Student: The target is a Rieske domain-containing protein from Planctomycetaceae: MRFVPLVAVTDFPPGSAGEYVVEGRIIALFHREEGLFAVEGMCLHAGGPIARGAVQGCLVTCPWHGWQYDLRSGEHALNPRLKLQSFRTHVIDGMICVEWPEADG

The starting antibody Fv, numbered sequentially along each chain, is: VH: EVQLVESGGGLVQPGGSLRLSCAASGFSIIFRFIHWVRQAPGKGLEWVASIYPAYGKTYYADSVKGRFTISADTSKNTAYLQMNSLRAEDTAVYYCARFISQSENTVNLAFAYWGQGTLVTVSS VL: DIQMTQSPSSLSASVGDRVTITCRASQSVYNALAWYQQKPGKAPKLLIYSASTLQSGVPSRFSGSRSGTDFTLTISSLQPEDFATYYCQQLVRGPLTFGQGTKVEIK

A model of the two together, with the target as the first chain:
Amino acid sequence: MRFVPLVAVTDFPPGSAGEYVVEGRIIALFHREEGLFAVEGMCLHAGGPIARGAVQGCLVTCPWHGWQYDLRSGEHALNPRLKLQSFRTHVIDGMICVEWPEADG
Amino acid sequence: EVQLVESGGGLVQPGGSLRLSCAASGFSIIFRFIHWVRQAPGKGLEWVASIYPAYGKTYYADSVKGRFTISADTSKNTAYLQMNSLRAEDTAVYYCARFISQSENTVNLAFAYWGQGTLVTVSS
Amino acid sequence: DIQMTQSPSSLSASVGDRVTITCRASQSVYNALAWYQQKPGKAPKLLIYSASTLQSGVPSRFSGSRSGTDFTLTISSLQPEDFATYYCQQLVRGPLTFGQGTKVEIK
Repeated sequence: MRFVPLVAVTDFPPGSAGEYVVEGRIIALFHREEGLFAVEGMCLHAGGPIARGAVQGCLVTCPWHGWQYDLRSGEHALNPRLKLQSFRTHVIDGMICVEWPEADG
Repeated sequence: EVQLVESGGGLVQPGGSLRLSCAASGFSIIFRFIHWVRQAPGKGLEWVASIYPAYGKTYYADSVKGRFTISADTSKNTAYLQMNSLRAEDTAVYYCARFISQSENTVNLAFAYWGQGTLVTVSS
Repeated sequence: DIQMTQSPSSLSASVGDRVTITCRASQSVYNALAWYQQKPGKAPKLLIYSASTLQSGVPSRFSGSRSGTDFTLTISSLQPEDFATYYCQQLVRGPLTFGQGTKVEIK
């Protein structure tokens, strides 16, 4: 496992959401009162931008067709068999990072 | 053991320049914020500048923007503060500092590590 | 910019007294607040981060609390070594502003 820096925590205060590209994948990052959450940034329905969705508590609503996901697990609110990949986050010396698998051999 | 050691302070005339150094040991600065905080004699603490060396991302207080430049040389594990167009109000002890090391999923920030400080006096 | 207003500016107290220092933020800083102790001629020392979490190695007589934008540092039983100036600092966003300081003098 390695840690990929995304954004300084002081540039991403509570209430912030953003998109970040890590090795060709879009990561949606959210700073909620409950903590930092990182999920795959493309909605499972039609690829809509999760990071631009309205957030209430830990639920994000994709702005295209209204699919909702729990940021804590990535699970679709009505069908937990559908989920966005979730990524573990760390704050390392003031930088928000995601855990990322080691590259191929 | 984490250590930060400042150097380069001294007496300089208004309009002059100085370069401060912050030599780090016990950790690599490349993926760590390094900060400068100053304290004028008898006064409180003022954040001045920060750098994240891996991306070259820099931040400045309005009072020093355009006059001070923060930089880093990761091969020497050292951050620098280039101070130009110095004014009497820049007279202070200058500290370098580093954040709390790491937290998982939560945001915990504070300056947990400080150097001993270096005095800059700007006087005619 | 977020301004941090400490009170009082100074106080005198006896060994054993309960001492309370307050810090008010001009807008919400959530729990992103730290407290520092500084003795003359020395660098600041971190006491408390995230409003209420005690830094490792800091005596348990120090505590921090939050009510909205008001933050309190409490020393439950003042000791002679607690003679110092105390600062709060917000770390929610830049500029990373400090309070003006509170000088605690021991009688």

Tutor: Every structure and effect here comes from computational prediction, and none has been confirmed by experiment.

Student: Heavy Gln102, in CDR-H3, hydrogen-bonds to target His90 and rests on Ile92. How does Q102Y look for binding?

Tutor: Unremarkable, with predicted binding about unchanged, so Gln102 stays. Tyrosine keeps both interactions, and its added packing against His90 apparently brings little.

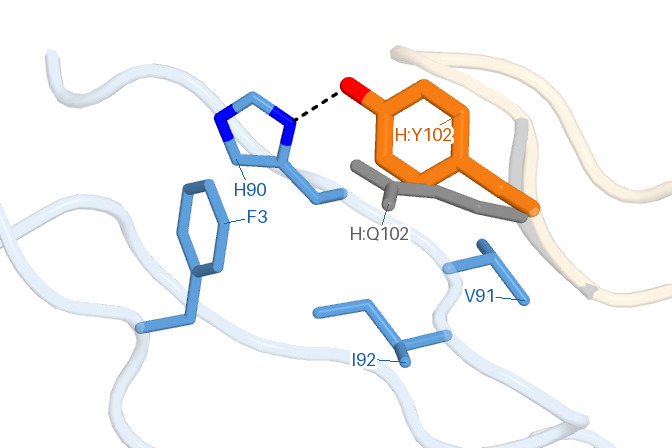
Heavy Q102Y near His90 and Ile92, with the old side chain gray, the new one orange and target residues blue. Only one of the repeated predictions is pictured each time, with dashes for its possible hydrogen bonds; a bond that most other predictions lack is treated as absent in the text.

Student: Heavy Ile30, in CDR-H1, has no steady contact, while heavy Tyr55, in CDR-H2, lies against target Pro5 and hydrogen-bonds to its backbone. How does I30S with Y55L compare with the parent sequence?

Tutor: It is predicted to be ahead, and becomes the parent sequence. Leu55 gives up the hydrogen bond but touches both Pro5 and Met95, while Ser30 stays out of contact. Leucine may suit that nonpolar patch, though this pair cannot separate the credit.

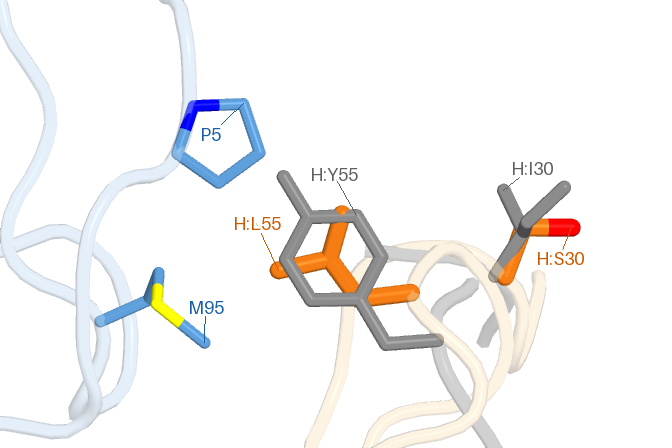
Heavy Y55L and I30S, with target Pro5 and Met95.

Student: In CDR-H3, heavy Phe99 covers target Gly94 and heavy Leu109 meets Val9. Would F99S with L109V be a gain or a loss?

Tutor: A large predicted loss, with no reliable bound arrangement. Shrinking both side chains may remove needed nonpolar surface, but either could be responsible.

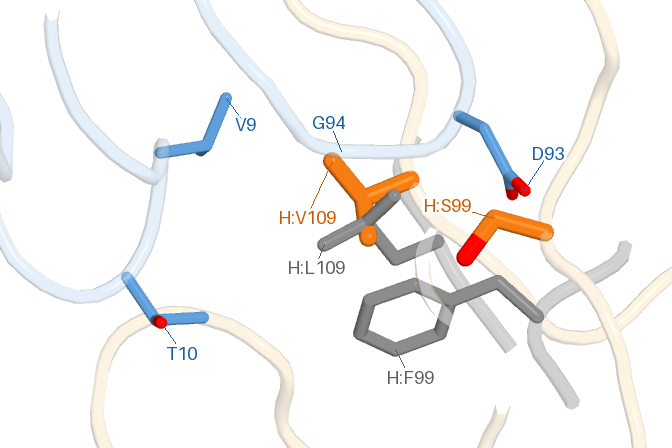
Heavy L109V and F99S, with target Val9, Thr10, Asp93 and Gly94.

Student: How does heavy F99N look alongside heavy T106S, whose threonine only grazes target Val91?

Tutor: Very poor; predicted binding deteriorates sharply, and the placement is again uncertain. Both candidates remove the ring over Gly94, which casts suspicion on position 99 without isolating it.

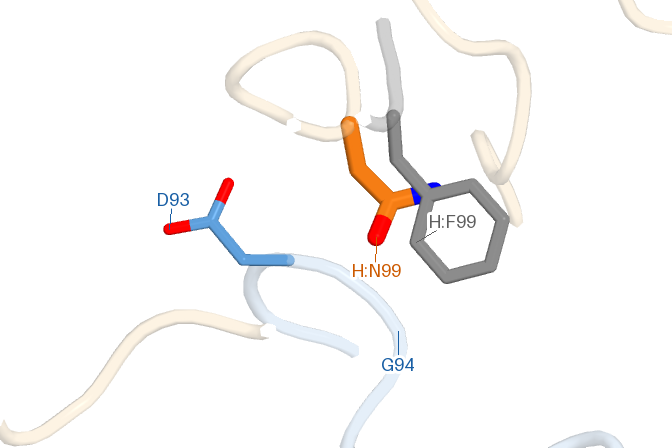
Heavy F99N beside target Asp93 and Gly94.

Student: Heavy Phe33, in CDR-H1, sits against target Ala8, Gly94 and Met95. How does F33Y stack up?

Tutor: Far behind in the prediction, with no trustworthy complex. Perhaps this spot has no room for an added hydroxyl.

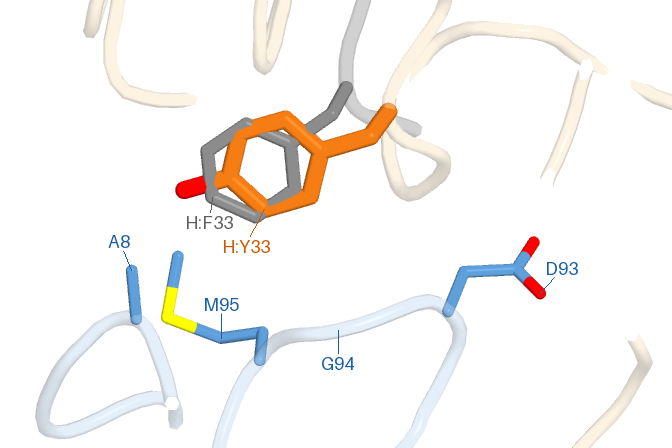
Heavy F33Y among target Ala8, Asp93, Gly94 and Met95.

Student: Heavy Tyr52, in CDR-H2, leans on target Met95. Is Y52K a gain or a loss?

Tutor: A large predicted loss, and the antibody finds no convincing position. A flexible, charged lysine is probably a poor replacement for a ring beside methionine.

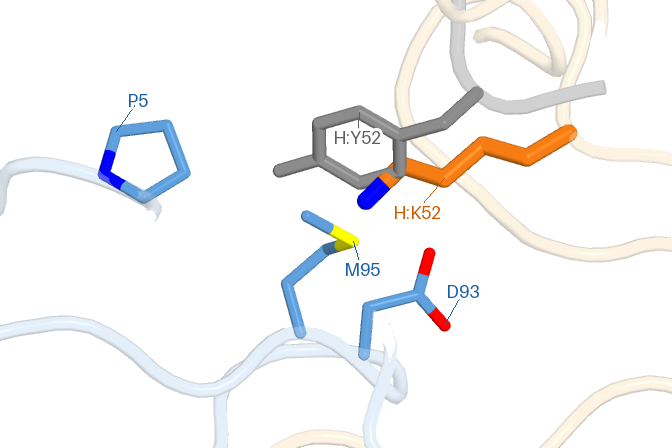
Heavy Y52K near target Pro5, Asp93 and Met95.

Student: How does heavy Y52W look, with a larger ring at that Met95 contact?

Tutor: Poor; predicted binding deteriorates. Tryptophan keeps Met95 and reaches Ile92, and CDR-H3 gains polar contacts, so the contacts don't explain the decline.

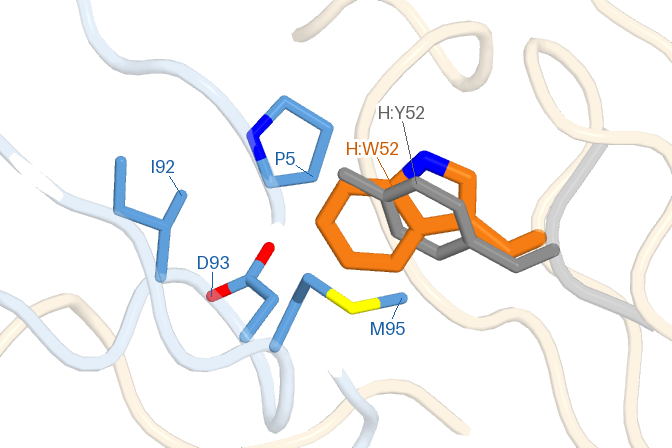
Heavy Y52W with target Pro5, Ile92, Asp93 and Met95.

Student: Light Gly94, in CDR-L3, just brushes target Thr10. Where does G94P stand against the parent sequence?

Tutor: Behind it, as modelled. Proline presses on Thr10 and new salt bridges appear elsewhere, but heavy Leu55 leaves target Pro5 and light Arg93 leaves Pro13. A stiffer loop may shift the overall fit.

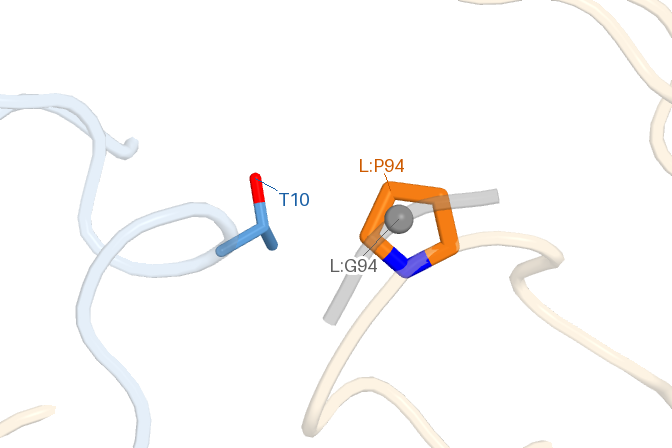
Light G94P beside target Thr10.

Student: Would heavy Y52A, replacing the ring on target Met95, be a gain or a loss with light L91I, whose leucine skims Thr10?

Tutor: A predicted loss. Ala52 hardly reaches Met95, and light Ile91 still only skims Thr10. The missing ring is the likelier cause, although the substitutions come together.

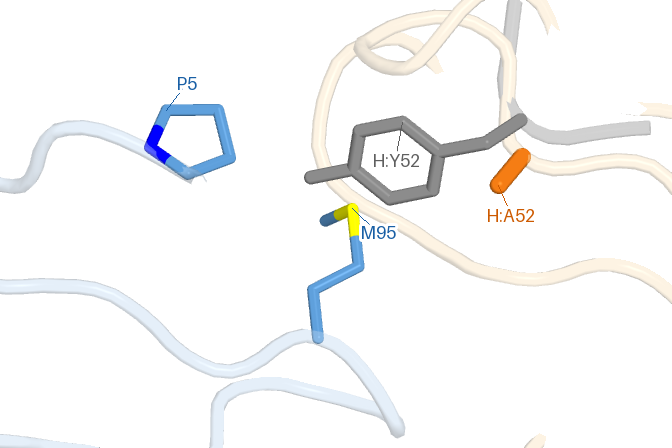
Heavy Y52A near target Pro5 and Met95.

Student: How does heavy F99H look on its own, where phenylalanine covers target Gly94?

Tutor: Poor; predicted binding falls, even though histidine touches both Asp93 and Gly94. With the serine and asparagine candidates, this suggests that the position prefers a nonpolar ring.

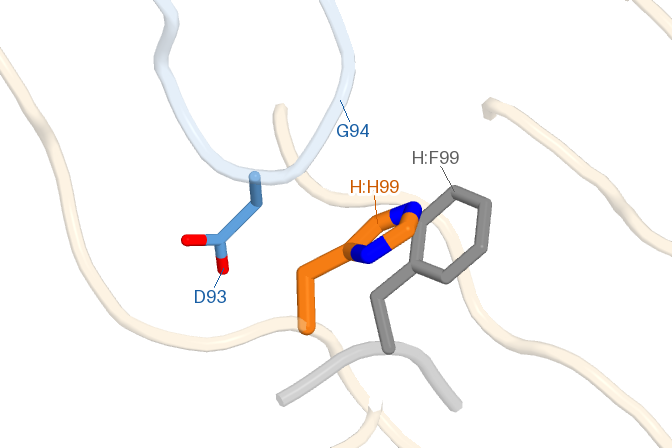
Heavy F99H against target Asp93 and Gly94.

Student: Back at heavy Phe33, on target Ala8, Gly94 and Met95, how does F33N compare?

Tutor: It comes out ahead in the prediction and becomes the parent sequence. Asn33 keeps the Met95 contact and hydrogen-bonds with Asp93, through its own backbone and to the target's. Heavy Tyr52 now reaches Ala8 and heavy Leu55 reaches Val7, although heavy Arg32 loses its salt bridge to Asp93. A small polar residue may let the loops settle closer, which also fits tyrosine's poor showing.

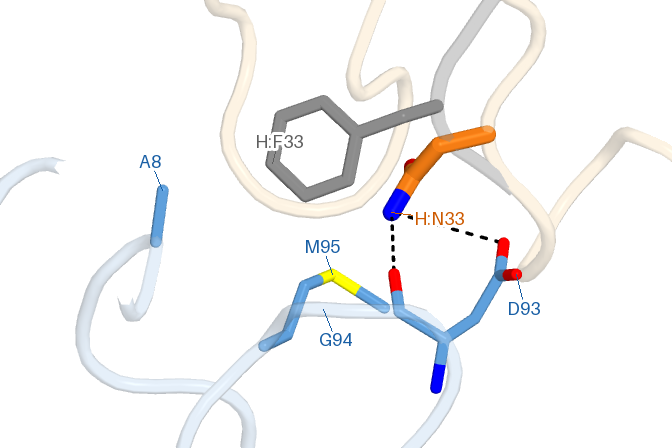
Heavy F33N with target Ala8, Asp93, Gly94 and Met95.

Student: Heavy Leu55 now touches target Pro5, Val7, Ala8 and Met95. Is reverting it with L55Y a gain or a loss?

Tutor: A large predicted loss. Tyrosine keeps the other contacts but lets go of Pro5, and heavy Ala54 comes off Met95. Compact leucine seems to fit better, which supports a role for it in the earlier pair.

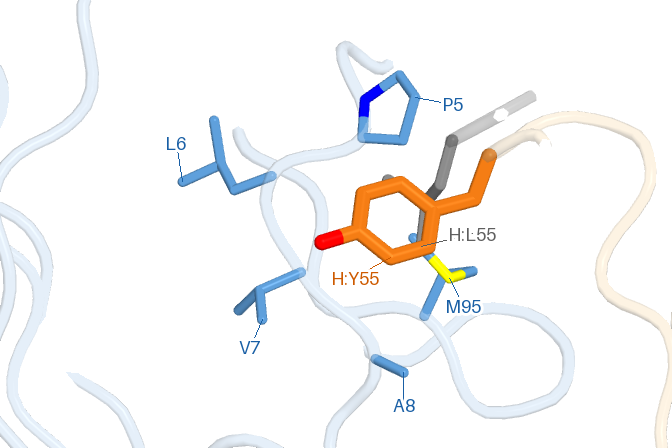
Heavy L55Y with target Pro5, Leu6, Val7, Ala8 and Met95.

Student: Heavy Arg32, in CDR-H1, still rests against target Asp93. How does R32L look?

Tutor: Promising: predicted binding improves, and this becomes the parent sequence. Leucine scarcely touches Asp93, while heavy Val107 gains contact with His31. With its salt bridge already gone, arginine may have offered little, but the contacts don't clearly explain the gain.

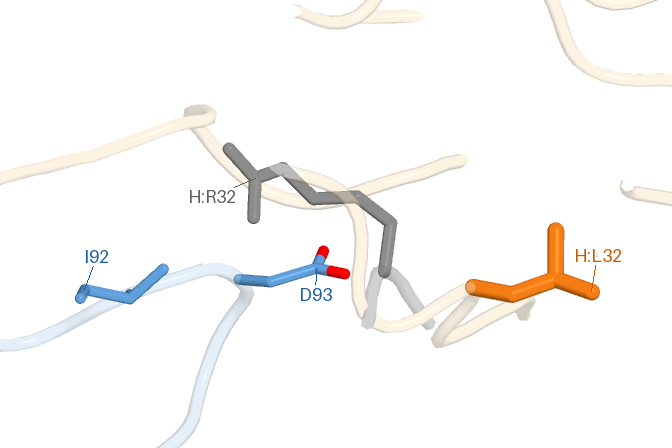
Heavy R32L near target Ile92 and Asp93.

Student: Light Leu91, in CDR-L3, lies just within reach of target Thr10. How does L91Y stack up?

Tutor: Behind the parent sequence, by prediction. Tyrosine makes no lasting target contact, and heavy Asn33 loses its backbone's hydrogen bond to Asp93. The bulkier ring may disturb neighboring loops.

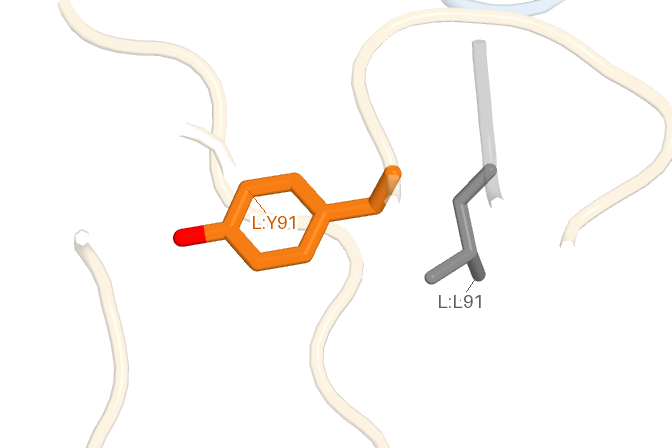
Light L91Y, with no target residue close enough to be drawn.

Student: In this parent sequence, heavy Gln102 touches only target Ile92. Is Q102Y a gain or a loss here?

Tutor: Neither one, in the prediction, so glutamine stays. Tyrosine adds packing and a hydrogen bond at His90, again to no evident benefit.

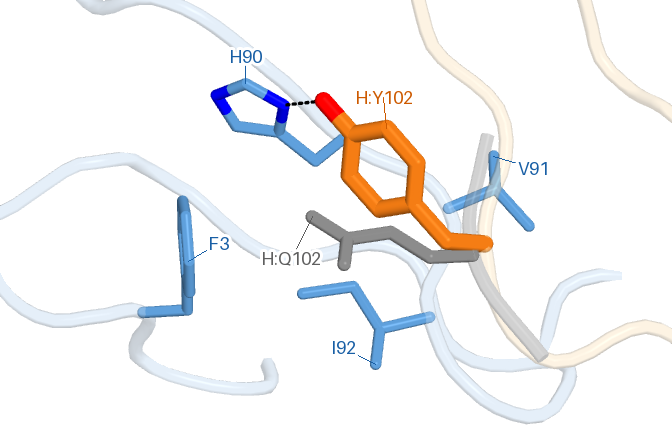
Heavy Q102Y with target Phe3, His90, Val91 and Ile92.

Student: Heavy Tyr52 now contacts target Ala8 and Met95, and light Gly94 still brushes Thr10. How does heavy Y52D with light G94W look?

Tutor: Very poor; predicted binding drops steeply, with no dependable complex. Aspartate brings charge to a nonpolar patch and tryptophan may crowd CDR-L3, but their effects can't be separated.

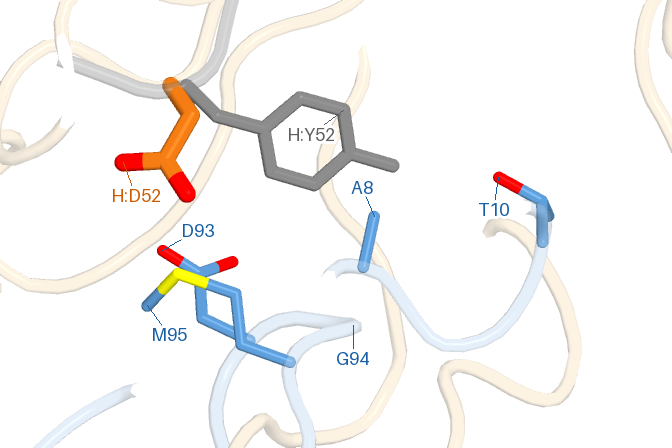
Heavy Y52D laid onto the earlier design's pose, with target Ala8, Thr10, Asp93, Gly94 and Met95.

Student: Which sequence is best overall?

Tutor: The one carrying heavy I30S, R32L, F33N and Y55L, with the light chain unchanged. Its modelled interface is confident, and it is predicted to bind far better than the start: VH: EVQLVESGGGLVQPGGSLRLSCAASGFSISFLNIHWVRQAPGKGLEWVASIYPALGKTYYADSVKGRFTISADTSKNTAYLQMNSLRAEDTAVYYCARFISQSENTVNLAFAYWGQGTLVTVSS VL: DIQMTQSPSSLSASVGDRVTITCRASQSVYNALAWYQQKPGKAPKLLIYSASTLQSGVPSRFSGSRSGTDFTLTISSLQPEDFATYYCQQLVRGPLTFGQGTKVEIK

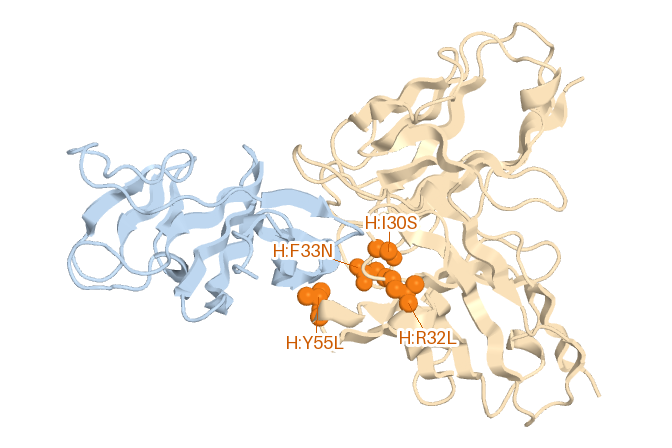
The whole final complex, with the target pale blue, the binder pale orange and side chains that differ from the start as orange spheres.

Student: What does this target want from a binder?

Tutor: The predictions favor nonpolar cover over target Pro5, Val7, Ala8 and Met95, supplied by heavy Phe31, Tyr52 and compact Leu55. At target Asp93 and Gly94, they favor small, hydrogen-bonding heavy Asn33 and the nonpolar ring of heavy Phe99. Heavy Arg98 forms a salt bridge with Asp93, while heavy position 32 does better with leucine than arginine in this setting.

CDR-H3 also pairs its backbone with target Val91 and Asp93, and sets Val107 against His31 and Leu36, and Leu109 against Val9. Heavy Tyr59 hydrogen-bonds to target Asp11, and light Tyr30 meets Pro14. None of these contacts is probed alone. Heavy position 102 accepts glutamine or tyrosine.

The predictions argue against tyrosine at heavy 33 or 55, charge or a change of size at heavy 52, polar residues at heavy 99, and added bulk or rigidity at light 91 and 94. Extra contacts alone do not mean better predicted binding.